# Fitting a helical minibinder to a BolA-like protein

The target is a BolA-like protein from Agaricomycetes fungi, possibly a single domain of the full protein.

Target sequence: MAIDLAALEQAIKAAIPVTHLEIEDQSSGCGENYAVLIVSEAFVGKTTLARHRMINELLKDQIAQMHAFSQKTYTPAQYAQLTKS

Starting minibinder, 67 residues: SVRDDVAWLTRRITEIAAMRPPEAAILNYKYLRSVLREGRAEEGSPKIRAQLSDTIRRIEGRIRALQ

A model of the two together, with the target as the first chain:
Amino acid sequence: MAIDLAALEQAIKAAIPVTHLEIEDQSSGCGENYAVLIVSEAFVGKTTLARHRMINELLKDQIAQMHAFSQKTYTPAQYAQLTKS
Amino acid sequence: SVRDDVAWLTRRITEIAAMRPPEAAILNYKYLRSVLREGRAEEGSPKIRAQLSDTIRRIEGRIRALQ
């Protein structure tokens, strides 16, 4: 039960507009556990719960192919503020 | 919407409860807990904050039961 990092990246970029994307394989390259950091305009006006729900629904098939999935979601404005502090 | 968030949380918790090995369930419960904590921190409604707190406590209990 695993998914290639490139396949996960492609699925995310196909699903929403991406300003910045970081993907970490937390299973030492086995493709079983991923943490993603997603920066997107699609998150503007959405609560944290709504953002996570949106991504989990959009990537349902990909998440089903791995053991663990976690994410951090930012708008471009939020991410810009984070990198300045 | 709140209704959509509740439906998603309910479905996701059910999915996690069925995960094997139990280590996978623990990792996913911990992720969901972190999302709920962040959502609670931004939530202004006392009723909704209490509901999120209740959900967090249930998840914490499930993590303990698996460890």

The target's site has two parts. A helical region presents Thr48, Leu49, Ala50, His52, Arg53, Asn56 and Glu57. Beside it, a loop bearing His67 leads into a strand that includes Ala68 to Gln71. The binder meets this surface mainly with its first two helices, and every substitution below is in the binder. All structures and binding effects here are model predictions, not experimental observations.

## p.Asp4Ser, p.Glu38Gln and p.Glu42Met

The predicted effect of p.Asp4Ser, p.Glu38Gln and p.Glu42Met on binding is strongly detrimental. In the starting design, Glu38 and Glu42 of helix 2 hydrogen-bond to target Thr48. Those bonds vanish as Gln38 bonds to the backbone of target Thr73 and Met42 turns to target Tyr74 and Gln78. In helix 1, Ser4 trades packing against target Arg53 for a hydrogen bond from its own backbone. The new contacts may not repay the loss at Thr48, and the starting design stays.

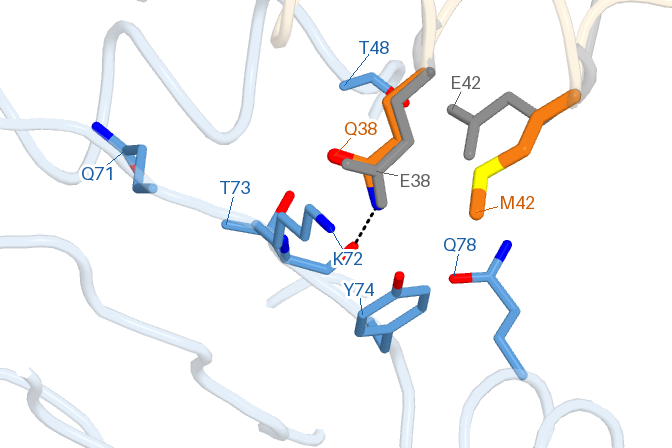
The p.Glu42Met and p.Glu38Gln sites, with the old binder laid onto the new pose: old side chains gray, new ones orange, and target residues, including Thr48, Thr73, Tyr74 and Gln78, blue. In every panel, a dashed line is a polar contact in that particular model; only those that persist from model to model count as bonds in the text.

## p.Asn28Glu

The p.Asn28Glu mutant looks like a large step backward in predicted binding. Asn28, in helix 2, hydrogen-bonds to the backbone of target His67 and Phe69 and rests against Ala68. Glu28 holds no lasting contact, and the binder shifts. An amide both donates and accepts hydrogen bonds, whereas the longer, charged glutamate only accepts, which probably makes it a poor partner for this backbone. Asn28 is kept.

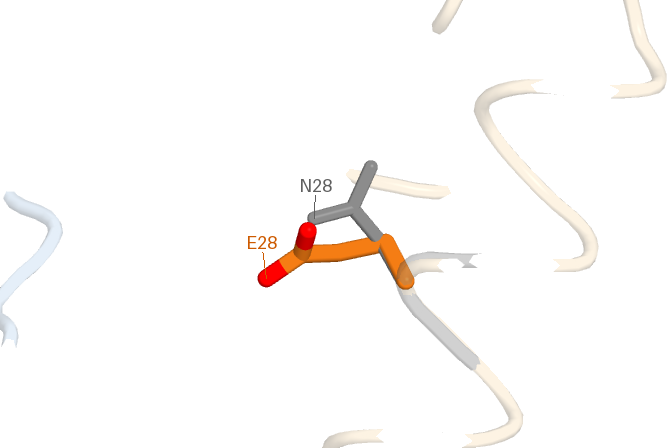
The p.Asn28Glu site, with the old binder superimposed on the new pose.

## p.Tyr31His

Relative to the starting design, p.Tyr31His is predicted to favor complex formation. Tyr31, in helix 2, lies against target His52, Ser70 and Gln71 and hydrogen-bonds to Gln71; histidine retains only the packing with Ser70. The smaller ring may fit more easily beside the strand, although the contacts alone do not explain the gain. This mutant becomes the best design so far.

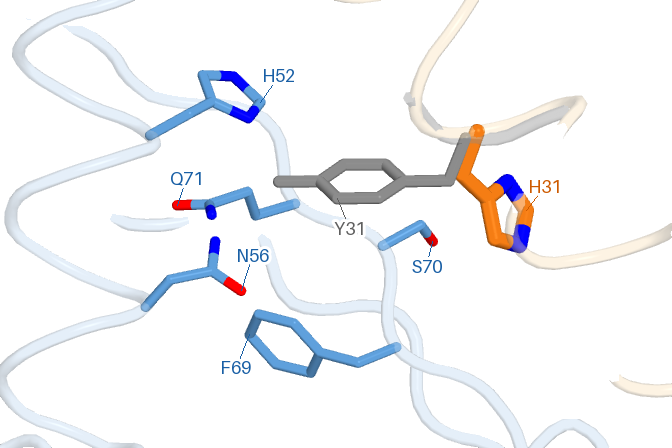
The p.Tyr31His site with target His52, Ser70 and Gln71.

## p.Asp4Leu, p.Arg11Glu and p.Leu27Ala

The takeaway for p.Asp4Leu, p.Arg11Glu and p.Leu27Ala is that predicted binding deteriorates sharply. In helix 1, Leu4 leaves target Arg53, and the charge reversal at position 11 removes a salt bridge to target Glu57. In helix 2, Ala27 scarcely reaches target Ala68, which leucine covered. Binder Asn28 also loses its bond to the backbone of target Phe69. Any of these losses could contribute, and the set is dropped.

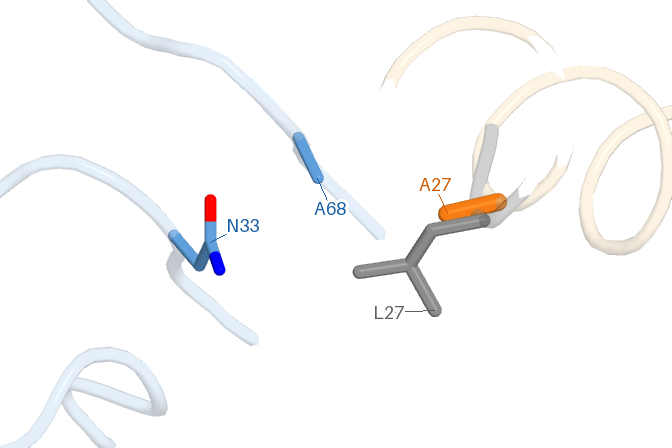
The p.Leu27Ala site with target Asn33 and Ala68.

## p.Val6Ile

Introduced into the best design so far, p.Val6Ile produces essentially no net change in predicted binding. Neither side chain at this helix 1 position engages the target consistently, so the extra carbon presumably has little to act on. Binder Asp4 slips off target Arg53 without evident cost. Val6 stays.

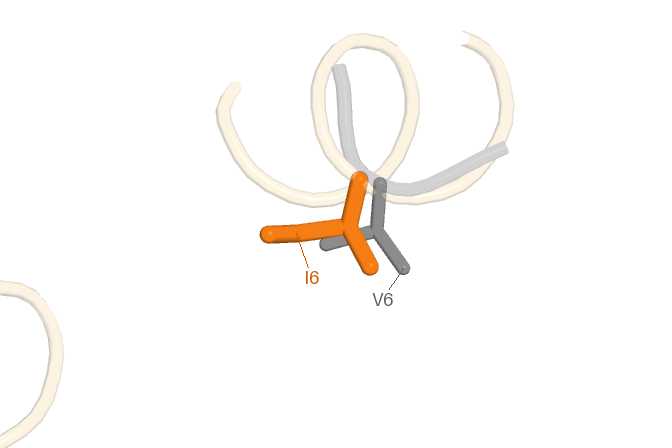
The p.Val6Ile site on the binder.

## p.Asp5Arg, p.Arg12Met and p.Leu27Met

With p.Asp5Arg, p.Arg12Met and p.Leu27Met, interaction with the target is expected to be strongly disfavored. Asp5, in helix 1, forms a salt bridge with target Arg53; binder Arg12 grazes target Asn56 and Ile63, and binder Leu27 covers target Ala68. The mutant cannot be placed reliably, so its contacts are unknown. A positive charge facing Arg53 is a plausible culprit, but it is not tested alone. None of the three is retained.

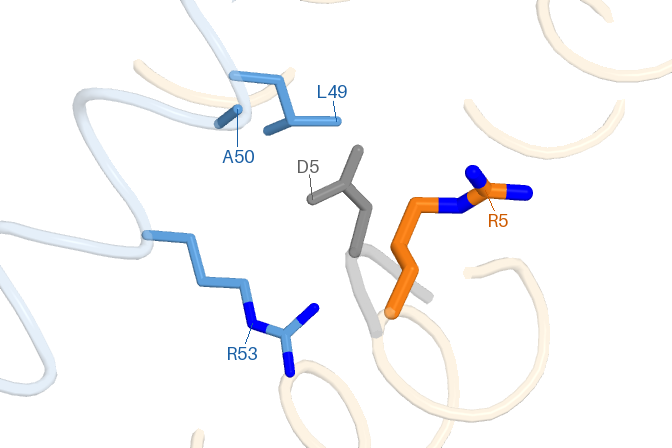
The p.Asp5Arg site with target Leu49, Ala50 and Arg53.

## p.Asp5Trp, p.Trp8Glu and p.Val35Tyr

The computed effect of p.Asp5Trp, p.Trp8Glu and p.Val35Tyr on binding is severely detrimental. No dependable arrangement of the complex emerges. The binder gives up both the Asp5 charge and the broad Trp8 ring, which extends from helix 1 across target His52, Arg53 and Asn56. In helix 2, tyrosine may also be too large for the place Val35 occupies against His52. The mutant is discarded.

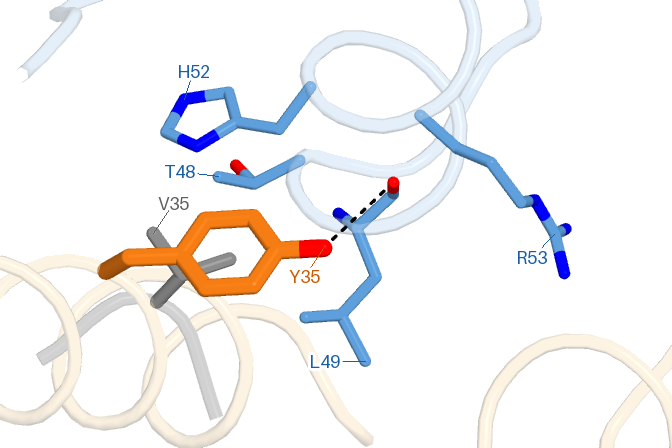
The p.Val35Tyr site with target Thr48, Leu49, His52 and Arg53.

## p.Asp4Gln

The p.Asp4Gln mutant looks like a wash in the predictions. Glutamine leans against target Arg53 as aspartate does, suggesting that binder position 4 needs no negative charge despite its positive neighbor. Asp4 remains.

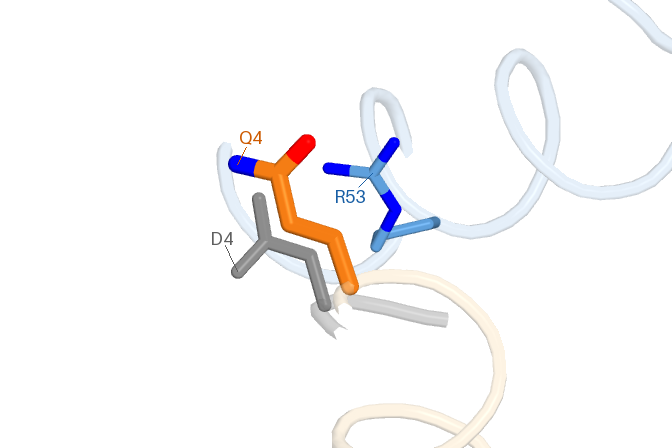
The p.Asp4Gln site with target Arg53.

## p.Trp8Leu, p.Arg11Gln and p.Glu42Pro

Relative to the best design so far, p.Trp8Leu, p.Arg11Gln and p.Glu42Pro are predicted to disfavor complex formation heavily. The binder's placement becomes uncertain, leaving only chemical inference. Leucine offers the target helix less surface than tryptophan, and glutamine cannot form a salt bridge with target Glu57. Proline lacks the carboxylate that bonds to target Thr48 and may distort helix 2. All three are set aside.

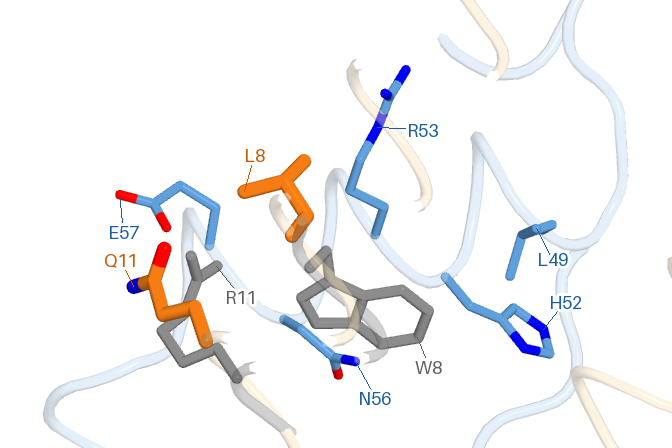
The p.Trp8Leu and p.Arg11Gln sites with target His52, Arg53, Asn56 and Glu57.

## p.Trp8Tyr, p.His31Tyr and p.Ile59Val

For p.Trp8Tyr, p.His31Tyr and p.Ile59Val, the upshot is that modelled binding deteriorates greatly. Tyr8 touches the same target residues as tryptophan, Tyr31 hydrogen-bonds to target His52 and the Gln71 backbone, and position 59, in helix 3, stays off the interface. These contacts do not account for the loss. Undoing the favorable histidine substitution probably contributes, as may the smaller ring at position 8. The set is not adopted.

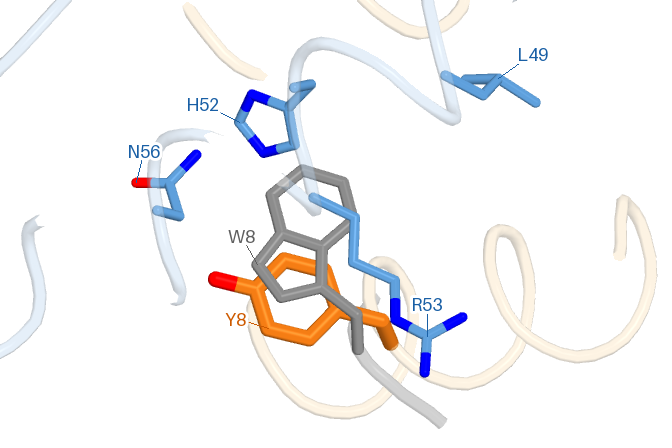
The p.Trp8Tyr site with target Leu49, His52, Arg53 and Asn56.

## p.Trp8Asp, p.His31Tyr and p.Glu42Thr

Introduced together, p.Trp8Asp, p.His31Tyr and p.Glu42Thr produce a large loss in predicted binding. The model finds no trustworthy pose. A small acid replaces the ring lying on the target helix, tyrosine returns beside the target strand, and threonine is probably too short to reproduce the bonds from Glu42 to target Thr48. Their shares cannot be separated, and none is kept.

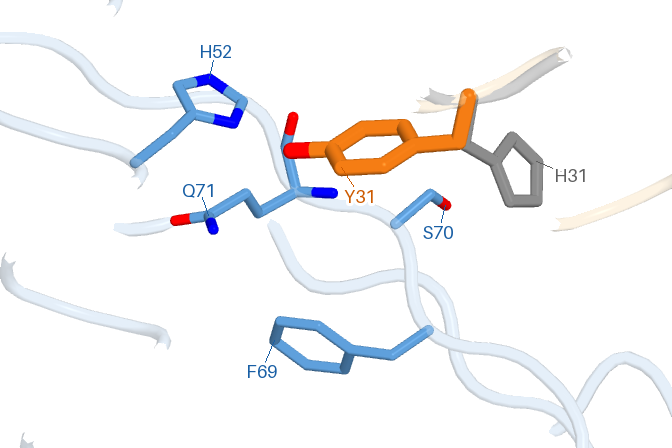
The p.His31Tyr site with target His52, Ser70 and Gln71, the mutant laid onto the earlier design's pose.

## p.Ile16Val, p.Tyr29Leu and p.Glu38Leu

With p.Ile16Val, p.Tyr29Leu and p.Glu38Leu, interaction with the target is expected to be favored. In the best design so far, Glu38 rests against target Thr48 without a hydrogen bond, and leucine supplies that packing without a charge. Positions 16 and 29, in helices 1 and 2, make no persistent target contact but could alter how the helices settle.

Elsewhere, binder Leu9 gains contact with target Leu49, binder Met19 meets target His67, and binder His31 bonds to the backbone of target Gln71. Binder Asp4 leaves target Arg53, and the salt bridge from binder Arg11 to target Glu57 disappears, so both interactions seem dispensable. All three substitutions are carried forward, with no single one credited.

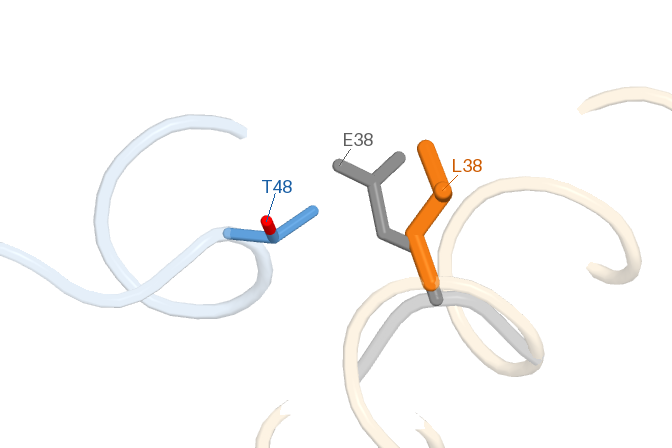
The p.Glu38Leu site with target Thr48.

## p.Trp8Tyr, p.Leu27Ala and p.Gly39Asn

The predicted effect of p.Trp8Tyr, p.Leu27Ala and p.Gly39Asn on binding is highly detrimental. The complex has no reliable geometry. Smaller side chains at positions 8 and 27 may weaken packing against the target's helix and Ala68, while asparagine may crowd the spot where Gly39 of helix 2 skims target Thr48 and Leu49. The mutant is rejected.

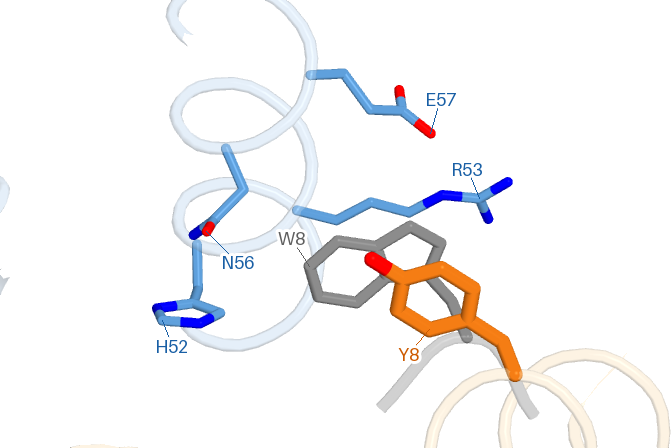
The p.Trp8Tyr site with target His52, Arg53, Asn56 and Glu57, the mutant superimposed on the earlier design's pose.

## p.Glu42Ser

The p.Glu42Ser mutant looks like a step backward in computed binding. Glu42 lies against target Thr48 and hydrogen-bonds to its side chain and backbone. Serine maintains none of this, presumably because its hydroxyl falls short. This lone substitution supports a role for the glutamate, which stays.

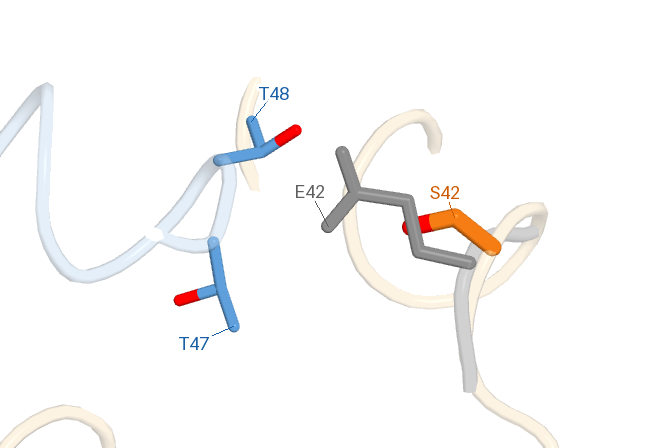
The p.Glu42Ser site with target Thr47 and Thr48.

## p.Val6Ile, p.Leu52Ile and p.Ile59Thr

Relative to the best design so far, p.Val6Ile, p.Leu52Ile and p.Ile59Thr are predicted to favor complex formation. Binder positions 6 and 52, in helices 1 and 3, only brush target Leu49 before and after, and position 59 remains out of contact. Binder Asp5 gains packing against target Ala50. A subtle adjustment of the helical bundle is possible, but the direct contacts explain little. The three substitutions are carried forward together.

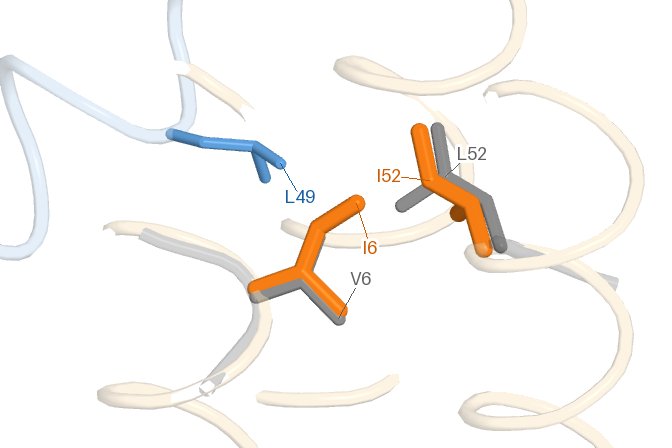
The p.Val6Ile and p.Leu52Ile sites with target Leu49.

## p.Arg12Lys, p.Leu32Phe and p.Leu38His

The takeaway for p.Arg12Lys, p.Leu32Phe and p.Leu38His is that predicted binding holds about steady. His38 takes over the packing against target Thr48, and Lys12 gives up only marginal contacts. Phe32, in helix 2, loses leucine's contact with target His52; binder Trp8 also leaves His52, and binder Asp5 leaves target Ala50. Why these losses cost so little is unclear. The set is not taken up.

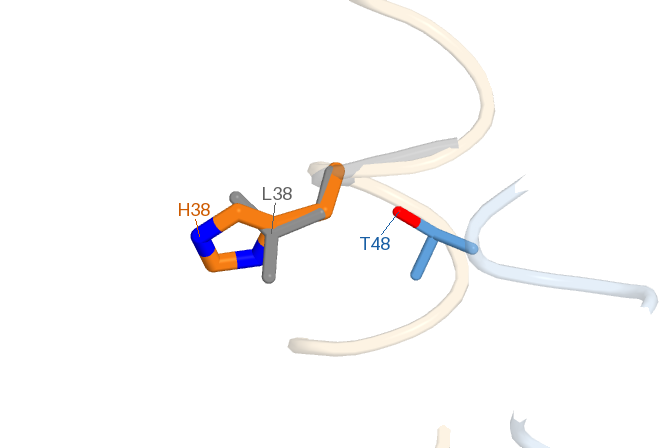
The p.Leu38His site with target Thr48.

## p.Asp4Glu, p.Met19Arg and p.Ala24Ser

Introduced into the best design so far, p.Asp4Glu, p.Met19Arg and p.Ala24Ser produce no appreciable change in modelled binding. Position 4 stays at the fringe of target Arg53. Ser24, in helix 2, adds a hydrogen bond to the backbone of target His67, and binder Arg20 bonds to the target backbone at Ile63, Met66 and His67. However, loop residue 19 loses its packing against His67, binder Trp8 leaves target His52, and binder Asn28 leaves target Ala68. Gains and losses may cancel, and the design is left as it is.

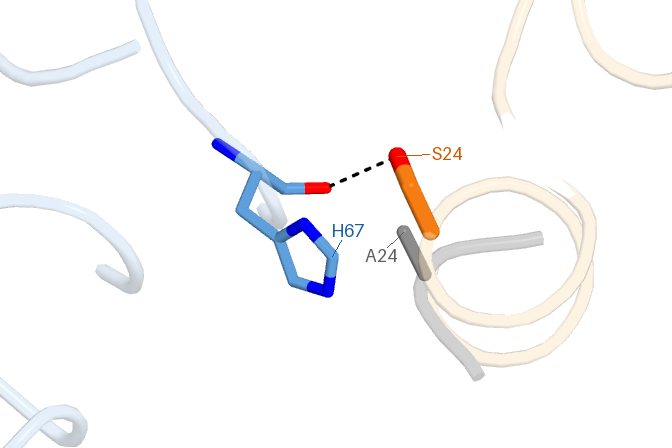
The p.Ala24Ser site with target His67.

## p.Asp5Gly

With p.Asp5Gly, interaction with the target is expected to be disfavored. Glycine loses the salt bridge to target Arg53 and the packing against Ala50, leaving a glancing contact with target Leu49. The missing charge pair is a likely cause, and glycine's flexibility may also loosen helix 1. Asp5 is retained.

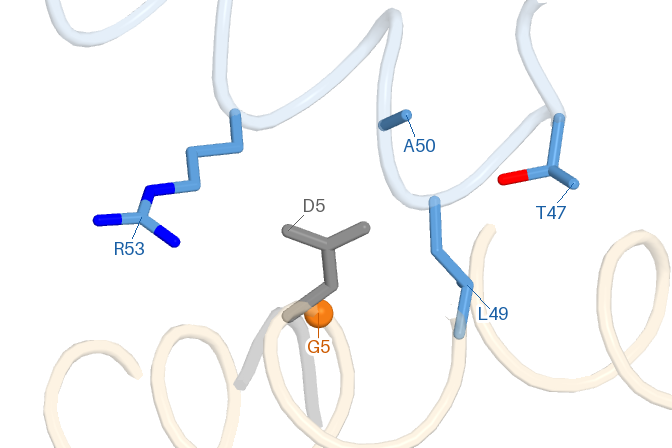
The p.Asp5Gly site with target Thr47, Leu49, Ala50 and Arg53.

## The resulting design

The overall best design carries p.Val6Ile, p.Ile16Val, p.Tyr29Leu, p.Tyr31His, p.Glu38Leu, p.Leu52Ile and p.Ile59Thr. Its predicted binding is far better than that of the starting design, and its interface is modelled with confidence.

Final sequence: SVRDDIAWLTRRITEVAAMRPPEAAILNLKHLRSVLRLGRAEEGSPKIRAQISDTIRRTEGRIRALQ

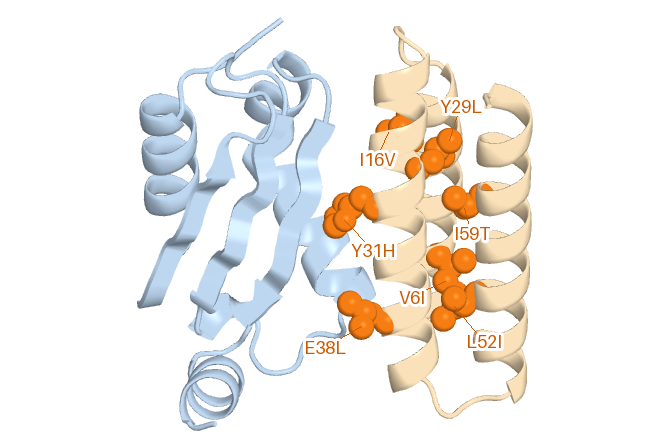
The whole final complex, with the target pale blue, the binder pale orange and the side chains that differ from the start as orange spheres.

## What this target wants from a binder

Along the target's helical region, the predictions favor an acid at binder position 5 to pair with Arg53, and a long carboxylate at position 42 to hydrogen-bond to Thr48. They also favor tryptophan at position 8, across target His52, Arg53 and Asn56. Every mutant lacking it fares far worse, although each carries other substitutions too. Binder Leu9, Val35 and Leu38 add nonpolar packing nearby, and histidine appears tolerated at position 38.

Along the target's loop and strand, the predictions favor a short amide at binder position 28 for the backbone of His67 and Phe69, and histidine over tyrosine at position 31. Leucine at position 27 seems to suit target Ala68, on evidence from combined substitutions only. Binder position 4, at the edge of the helical contact, is more permissive.

The predictions argue against glutamate at position 28, very short side chains at positions 5 and 42 and, less directly, shrinking Trp8 or Leu27 or placing a positive charge at position 5. Additional hydrogen bonds do not by themselves improve predicted binding; the favored designs keep Asp5, Trp8, Asn28 and Glu42 in place and adjust the fit around them.